The starting design is a nanobody (VHH) that sits against the helices, strands and loops of a response regulator receiver domain-containing protein from Chryseobacterium. All structures and binding outcomes here are computed rather than measured, so experiments could tell a different story.

The target sequence: MKCIIVNDDSEMRKTIGKLIGHSRGMKLLSVFNSTSEAALFLRDNCVDLVFFDIQMYDVKNLEFIQNISERTFVIYIPEFSPFVNTTKKPQLEQLSESTIAKRFKKGVDEARIFLKLIKKEKPDILDDYFVI

The starting binder: QVQLVETGGGLVQAGGSLRLSCAASGSTLGIASMGWFRQAPGKEREFVATISWYLGDAYYADSVKGRFTISRDNGKNMVYLQMHSLKPEDTAIYYCAASRLFLGESPRVANYWGQGTQVTVSS

Structure prediction before any mutation:
């Protein structure tokens, strides 16, 4: 699986990068801190899997998700979760490394099934060309 | 894109059961999660349940755990919400939702929404 990271937190990019490096059959192609740079890369490169967290309140980030190829799987791994708090300034709790690793594994397991089905239903044109 | 159509809403007495169905059509490739949200009159829309599309891992709001079951049928592009032990506070418009993202345990704003189906639970 060829993958990229699109995440605006440097520690999260490092954590996901390490998880990819320890995962069988995964190749990290590039890492981005903005959806604009990632969009340019996706235009010119075949990518199977995107690990994503950039603030989704920005319309351009929503457009990025909507414009990703339907043959690409997108895993959301947030660095923070919302929580109920009693203060006047609500804060997000940072996810532990073990929680991040669990979400990564579940997302990758889903992606492997998706990519197998995509390959069976709409095989790559280059694969068909070389088979003949 | 994707069109979502809910069915199975209606009027039911407290303690009763109801099953909601959601049919997905159009460009359904790339949907990674589906789920149910609800909105009671005068309240914010709230998360009910989500299911991962390929492995079928289910996640629930605390208020419905043990009473509601989400399931899917990949072959029919269907998602279901089986509701048991219904309470008057479950009265709401129930919306089917779908996402391009694998969300895991983190419920988020979906990319696609159905029109909703009314569920009314009388005392």
């Amino acid at each position: 699986m060829k993958c990229i990271i699109v995440n605006d937190d440097s520690e999260m990019r490092k954590t996901i990068g390490k998880l990819i490096g320890h995962s069988r059959g995964m190749k990290l192609l590039s890492v981005f801190n903005s959806t604009s740079e990632a969009a340019l890369f996706l235009r010119d490169n075949c990518v199977d899997l995107v690990f994503f967290d950039i603030q989704m309140y920005d319309v351009k980030n929503l457009e990025f998700i909507q414009n990703i190829s339907e043959r690409t799987f997108v895993i959301y791994i947030p660095e923070f979760s919302p929580f109920v708090n009693t203060t006047k300034k609500p804060q997000l709790e940072q996810l532990s490394e073990s929680t991040i690793a669990k979400r990564f594994k579940k997302g990758v397991d889903e992606a492997r099934i998706f990519l197998k089905l995509i390959k069976k239903e709409k095989p790559d044109i280059l694969d068909d060309y070389f088979v003949i | 894109q994707v069109q979502l159509v809910e069915t199975g809403g209606g009027l039911v007495q407290a303690g009763g059961s109801l099953r909601l169905s959601c049919a997905a059509s159009g460009s359904t490739l790339g949907i990674a999660s589906m789920g149910w949200f609800r909105q009671a009159p005068g309240k914010e829309r709230e998360f009910v349940a989500t299911i991962s599309w390929y492995l079928g891992d289910a996640y629930y709001a605390d208020s419905v755990k043990g009473r509601f079951t989400i399931s899917r049928d990949n072959g029919k592009n269907m998602v279901y919400l089986q509701m048991h032990s219904l309470k008057p506070e479950d009265t709401a418009i129930y919306y089917c939702a779908a996402s391009r993202l694998f969300l895991g345990e983190s419920p988020r704003v979906a990319n696609y929404w159905g029109q909703g189906t009314q569920v009314t639970v009388s005392s």

Numbering runs sequentially along each chain, not by an antibody scheme. In the binder's CDR3, R100 hydrogen bonds to the backbone of a target loop, L101 rests on target M56, I65, V74 and Y76, and F102 pairs its backbone with a target strand. In CDR2, binder S52, Y54 and L55 gather around target E110 and its helix. In CDR1, binder L29 lies against target E70 and I118, while binder A32 meets target F73. This design is the current lead until a mutant outranks it, and each mutant is built on the current lead.

What impact does L29F+A32S+L101F have on binding strength? Predicted binding strength decreases, so the starting design stays. Binder F29 leaves target E70 and lies along target F114, L117, I118 and E121. Binder S32 still meets target F73, and binder F101 keeps the leucine's partners. The bulkier rings may fit less comfortably, or the serine hydroxyl may be unwelcome beside a greasy ring, but the contacts single out no cause.

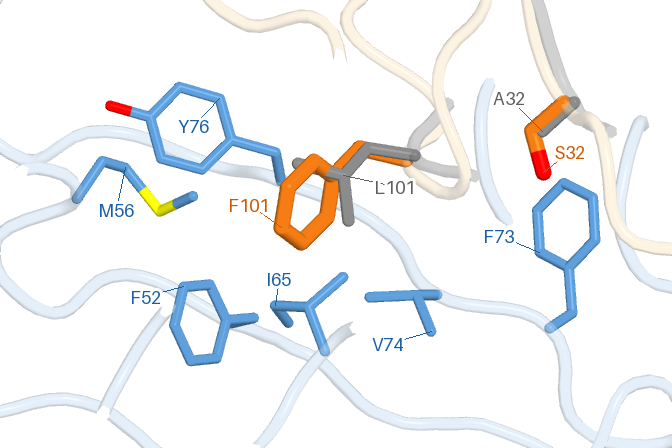
L101F and A32S near target M56, I65, F73, V74 and Y76, with old side chains in gray, new ones in orange and target residues in blue. These views use one predicted model apiece and draw its polar contacts as dashes; some don't hold up in repeat predictions, and the text doesn't count them.

Should S52T+L103S+N111F bind worse than the current lead? No, it is predicted to bind better, and all three substitutions carry forward. Binder N111 only grazes target I65 and Q66, whereas F111 settles against both and adds target M56 and L62. An aromatic ring suits this mostly hydrophobic patch, making it a plausible source of the gain, though it is not tested alone. Binder T52 gives up the serine's hydrogen bond to target E110, and binder S103 stays on target Y76. Binder D57 also no longer sits close to the like charge of target E110, which may help.

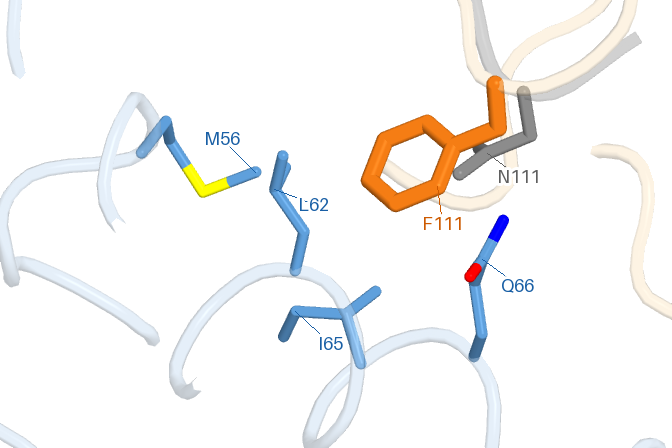
N111F with target M56, L62, I65 and Q66.

What happens if we go with D57A+F102N+F111Y? Predicted binding gets much weaker, and the pose shifts. Binder F102 nestles among target F73, I75, K106, G107 and E110, with backbone hydrogen bonds to target V74 and Y76. The small, polar asparagine retains only target F73. Binder Y111 holds only target I65 from its former patch, and binder A57 just brushes target K106. Lost hydrophobic packing and strand pairing probably explain the drop, although the three effects cannot be separated.

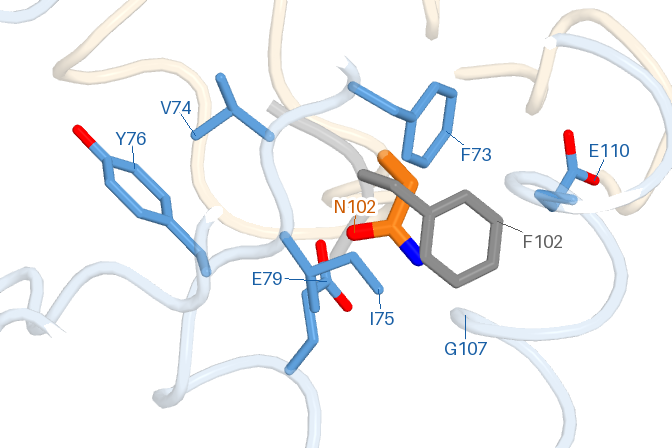
F102N with target F73, V74, I75, Y76, G107 and E110.

Is binding lower or higher after A58T? Neither: the prediction is essentially the same, and the current lead stays. This CDR2 position makes no lasting contact with the target as alanine or threonine, so the added hydroxyl and methyl have little to act on. Binder D57 moves near target E110 again, at no evident cost.

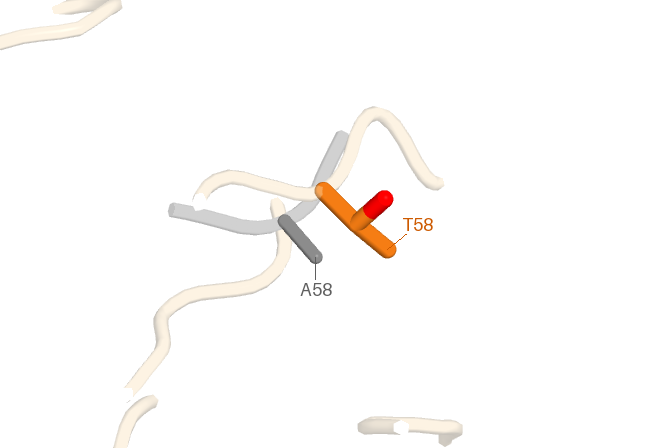
A58T, with no target residue close enough to draw.

Does W53R hurt binding? No, it is predicted to help, and this mutant becomes the current lead. Both tryptophan and arginine make a backbone hydrogen bond to target E110, while binder A32 and Y54 lose their packing against target F73, so the contacts offer no clear explanation. A positive charge may suit the acidic neighborhood of target D109 and E110, but the arginine forms no salt bridge in the model.

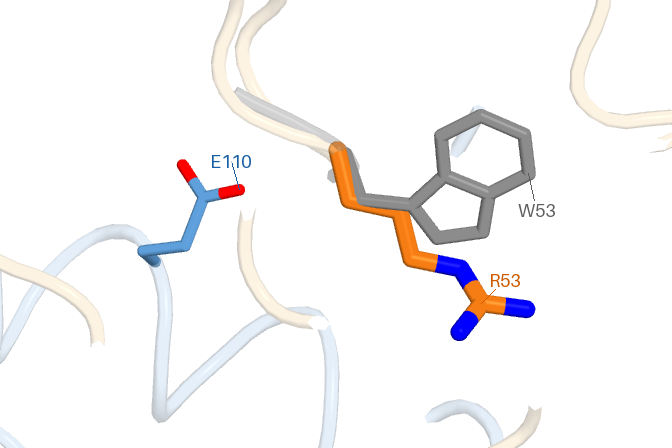
W53R beside target E110.

How does T52Y+L101N+F111A affect binding strength? Computed binding strength falls sharply, and the binder can no longer be placed reliably. In the current lead, binder L101 and F111 together cover target M56, L62, I65, Q66, V74 and Y76, while binder T52 hardly reaches target E110. A polar asparagine and a tiny alanine would leave much of that greasy surface uncovered. That is a likely cause, but there are no trustworthy new contacts to confirm it.

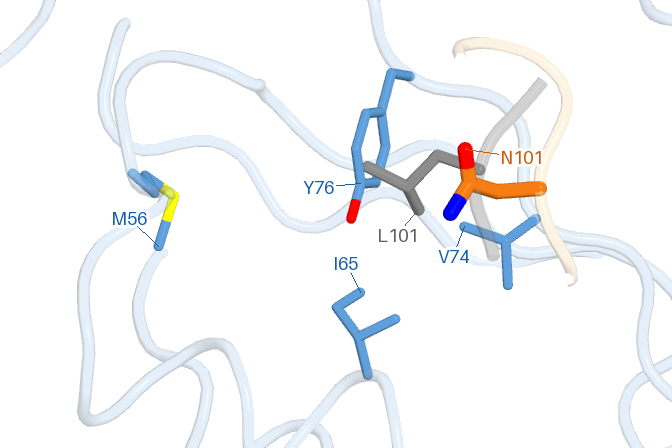
L101N with target M56, I65, V74 and Y76.

Should we expect E105P to bind worse than the current lead? Yes, it is predicted to be worse. Neither residue has a stable target contact, yet the pose moves. Binder F102 loses its backbone hydrogen bonds to target V74 and Y76, and new contacts, including binder F47 on target F83, do not make up the difference. Proline restricts the backbone, so it may bend CDR3 away from the shape that pairs with the target strand.

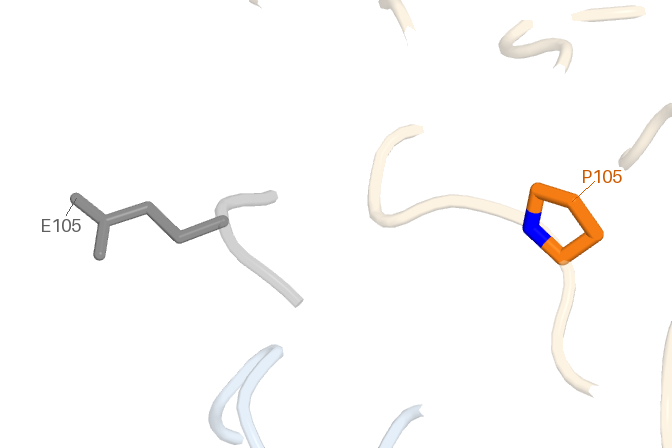
E105P, with the old binder laid onto the new pose and no target residue close enough to draw.

What becomes of binding with R100L+F102G+F111L? It is predicted to get far weaker, and no dependable pose emerges. Leucine cannot reproduce the side-chain hydrogen bonds from binder R100 to the backbone of target S69 and T72. Glycine removes the ring of binder F102 and loosens the loop, while leucine at binder position 111 offers less surface than phenylalanine. Any of these could contribute, and their shares are unknown.

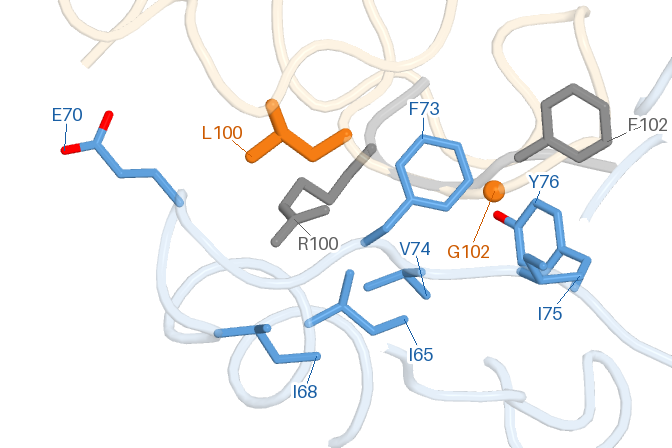
F102G and R100L with target I65, I68, E70, F73, V74, I75 and Y76.

Does Y54R leave binding lower or higher? Lower, according to the prediction. The arginine keeps the tyrosine's backbone hydrogen bond to target E110 and still lies against target E110, I113, F114 and L117. Having the same neighbors need not mean fitting equally well: a flexible, charged chain probably suits this largely hydrophobic helix face less than a flat ring does. Around target E110, binder T52 gains a hydrogen bond, binder R53 loses one, and the negative charge of binder D57 draws closer.

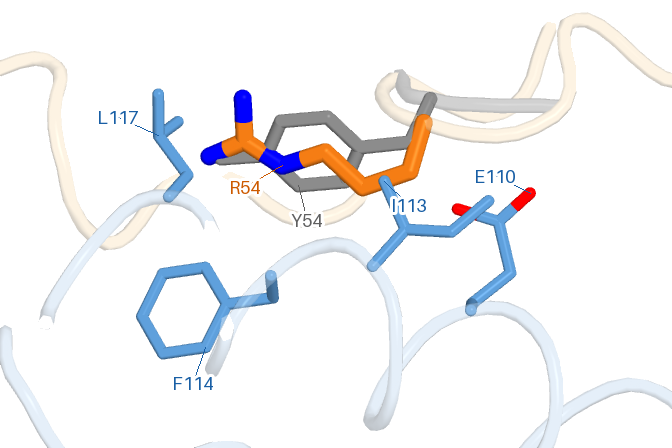
Y54R with target E110, I113, F114 and L117.

Would D57E harm binding? No, it is essentially neutral in the model and is not kept. In the current lead, binder D57 forms a salt bridge with target K106, and glutamate preserves it. The charge is unchanged, and the flexible lysine can presumably accommodate the extra length.

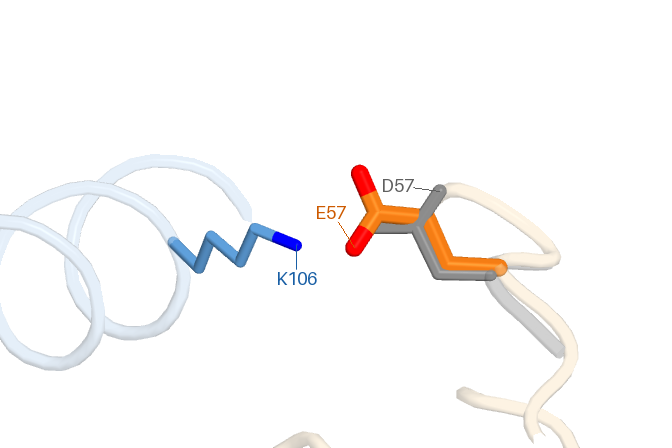
D57E beside target K106.

What is the effect of Y54D on binding strength? Predicted strength decreases greatly. Binder D54 retains the backbone hydrogen bond to target E110, but its packing shrinks to target I113, and its carboxylate sits near that of target E110. The neighboring binder residues rearrange their contacts just as they do with Y54R. The larger penalty therefore probably reflects charge repulsion combined with the loss of cover over target F114 and L117.

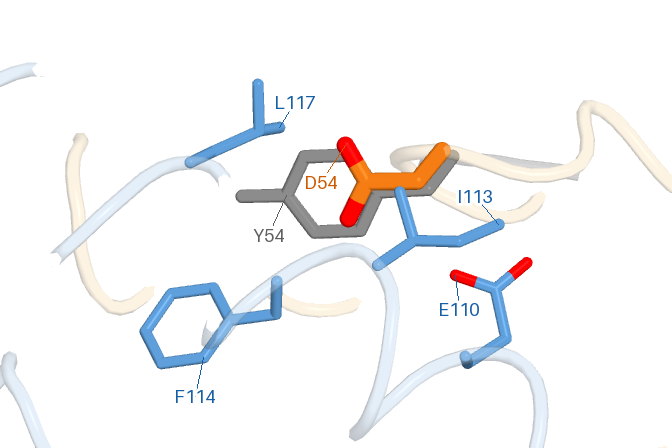
Y54D with target E110, I113, F114 and L117.

Is Y54W+R100D+R108M likely to bind worse than the current lead? Yes, it is computed to be far worse, with a shifted pose. Binder W54 keeps the tyrosine's contacts, and binder M108 loses only a glancing touch on target P82. Binder D100, however, loses the hydrogen bonds to the backbone of target S69 and T72, and binder L101 slips off target M56. R100D is the natural suspect, since aspartate cannot donate hydrogen bonds to backbone carbonyls as arginine can, but this mutant does not isolate it.

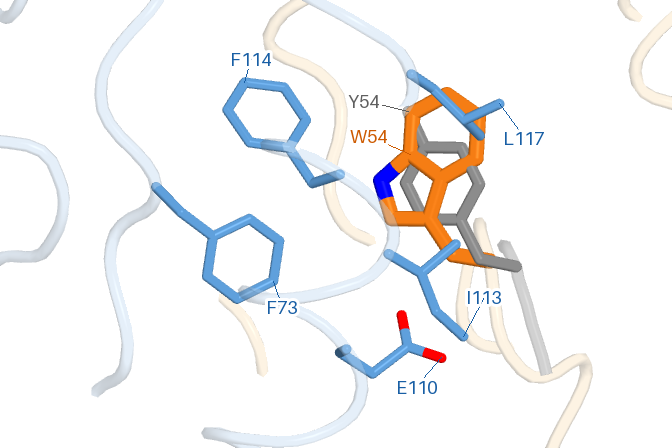
Y54W with target F73, E110, I113, F114 and L117.

What happens with L29F+L101F+F111H? Modelled binding gets weaker. Binder F29 moves to target I118 and E121, abandoning target F114 and a backbone hydrogen bond to target E70. Binder F101 adds target F52 to its partners, but the more polar H111 keeps only target I65. Both mutants containing L29F+L101F fare worse, which casts doubt on the pair, although each carries a third substitution that could be responsible.

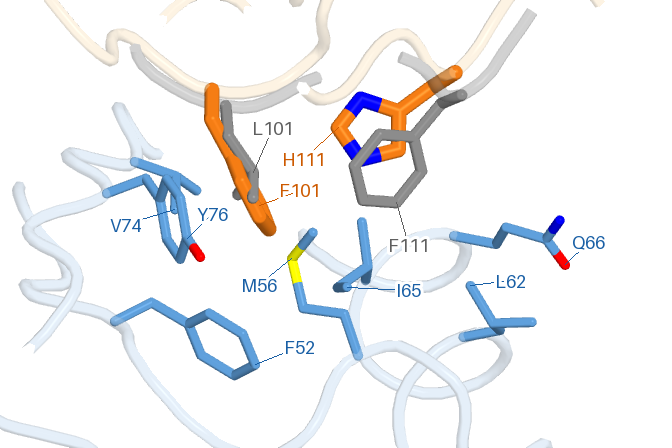
L101F and F111H with target F52, M56, L62, I65, Q66, V74 and Y76.

Is binding higher or lower with T52Y+L55M+F102Y? Neither: it is predicted to be about the same, so the current lead stands. Binder Y102 loses target I75 but preserves the rest of the ring's packing and the strand pairing. Binder M55 trades target I113 for K106, and binder Y52 only skims target E110. Elsewhere, binder E105 gains contact with target R103, while binder D57 loses its salt bridge. Keeping an aromatic ring at 102 and a hydrophobic chain at 55 seems acceptable for the binder, though gains and losses could be cancelling.

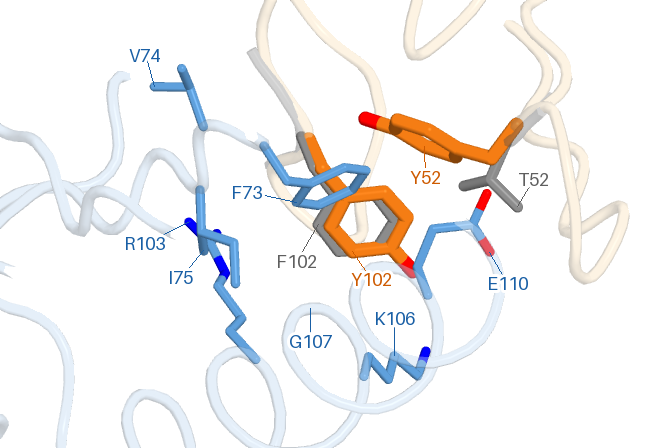
F102Y and T52Y with target F73, V74, I75, R103, K106, G107 and E110.

Does T52R damage binding? Yes, predicted binding suffers badly. Where threonine lightly touches target E110, binder R52 brings a positive charge close to target K106. The pose changes, and binder L55 comes off target D109. Since the previous mutant accommodates a bulky tyrosine here, repulsion is a likelier explanation than size alone.

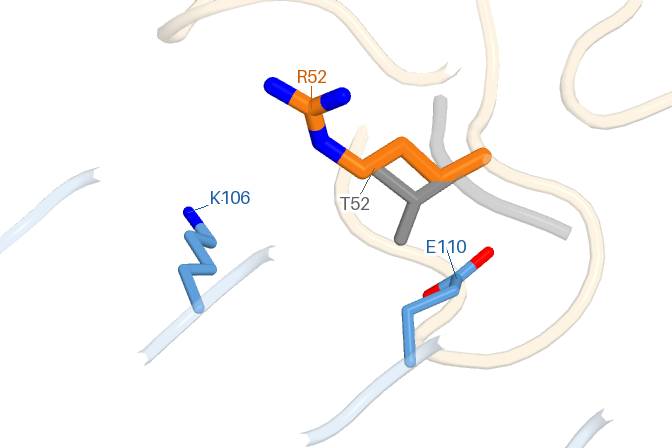
T52R with target K106 and E110.

How does S106P change binding strength? Predicted strength is about the same, and the substitution is not carried forward. Neither serine nor proline holds a contact with the target, and the salt bridge from binder D57 to target K106 disappears without a clear penalty. The contrast with E105P suggests that tolerance for proline depends on its exact place in the loop.

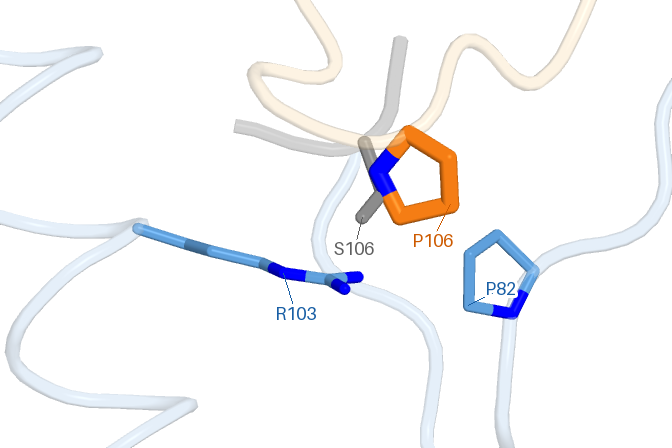
S106P with target P82 and R103.

The best design overall is the starting nanobody with S52T+W53R+L103S+N111F. It is predicted to bind far better than the start, with moderate confidence in the modelled interface.

Its sequence: QVQLVETGGGLVQAGGSLRLSCAASGSTLGIASMGWFRQAPGKEREFVATITRYLGDAYYADSVKGRFTISRDNGKNMVYLQMHSLKPEDTAIYYCAASRLFSGESPRVAFYWGQGTQVTVSS

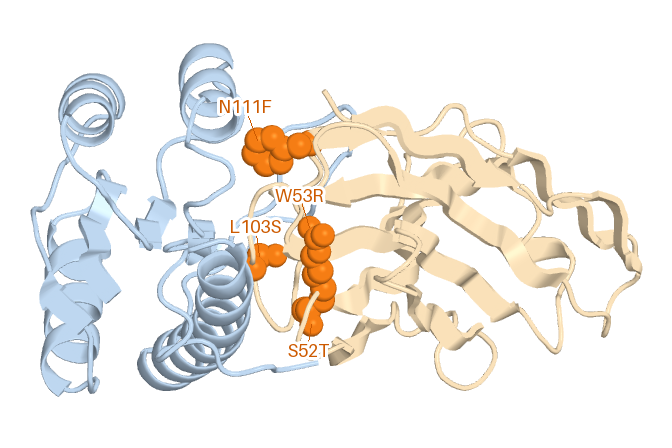
The whole final complex, with the target in pale blue, the binder in pale orange and side chains that differ from the start as orange spheres.

For this target, the predictions favor a CDR3 that pairs with the strand at target V74 and Y76 and covers the hydrophobic surface around it. On the binder, that means an aromatic ring at 102, leucine at 101, phenylalanine at 111, and arginine at 100 to reach the target loop's backbone. These preferences come from combined substitutions, so they are best read as a set, as is the case for keeping leucine at binder position 29.

Along the target helix, the predictions favor tyrosine at binder position 54, with arginine at 53 and a hydrophobic chain at 55, all making backbone hydrogen bonds to target E110. Binder positions 57, 58 and 106 show some latitude. The changes to avoid in the binder are a charge at 54, especially a negative one, arginine at 52, proline at 105, and combinations that make the hydrophobic CDR3 side chains small or polar.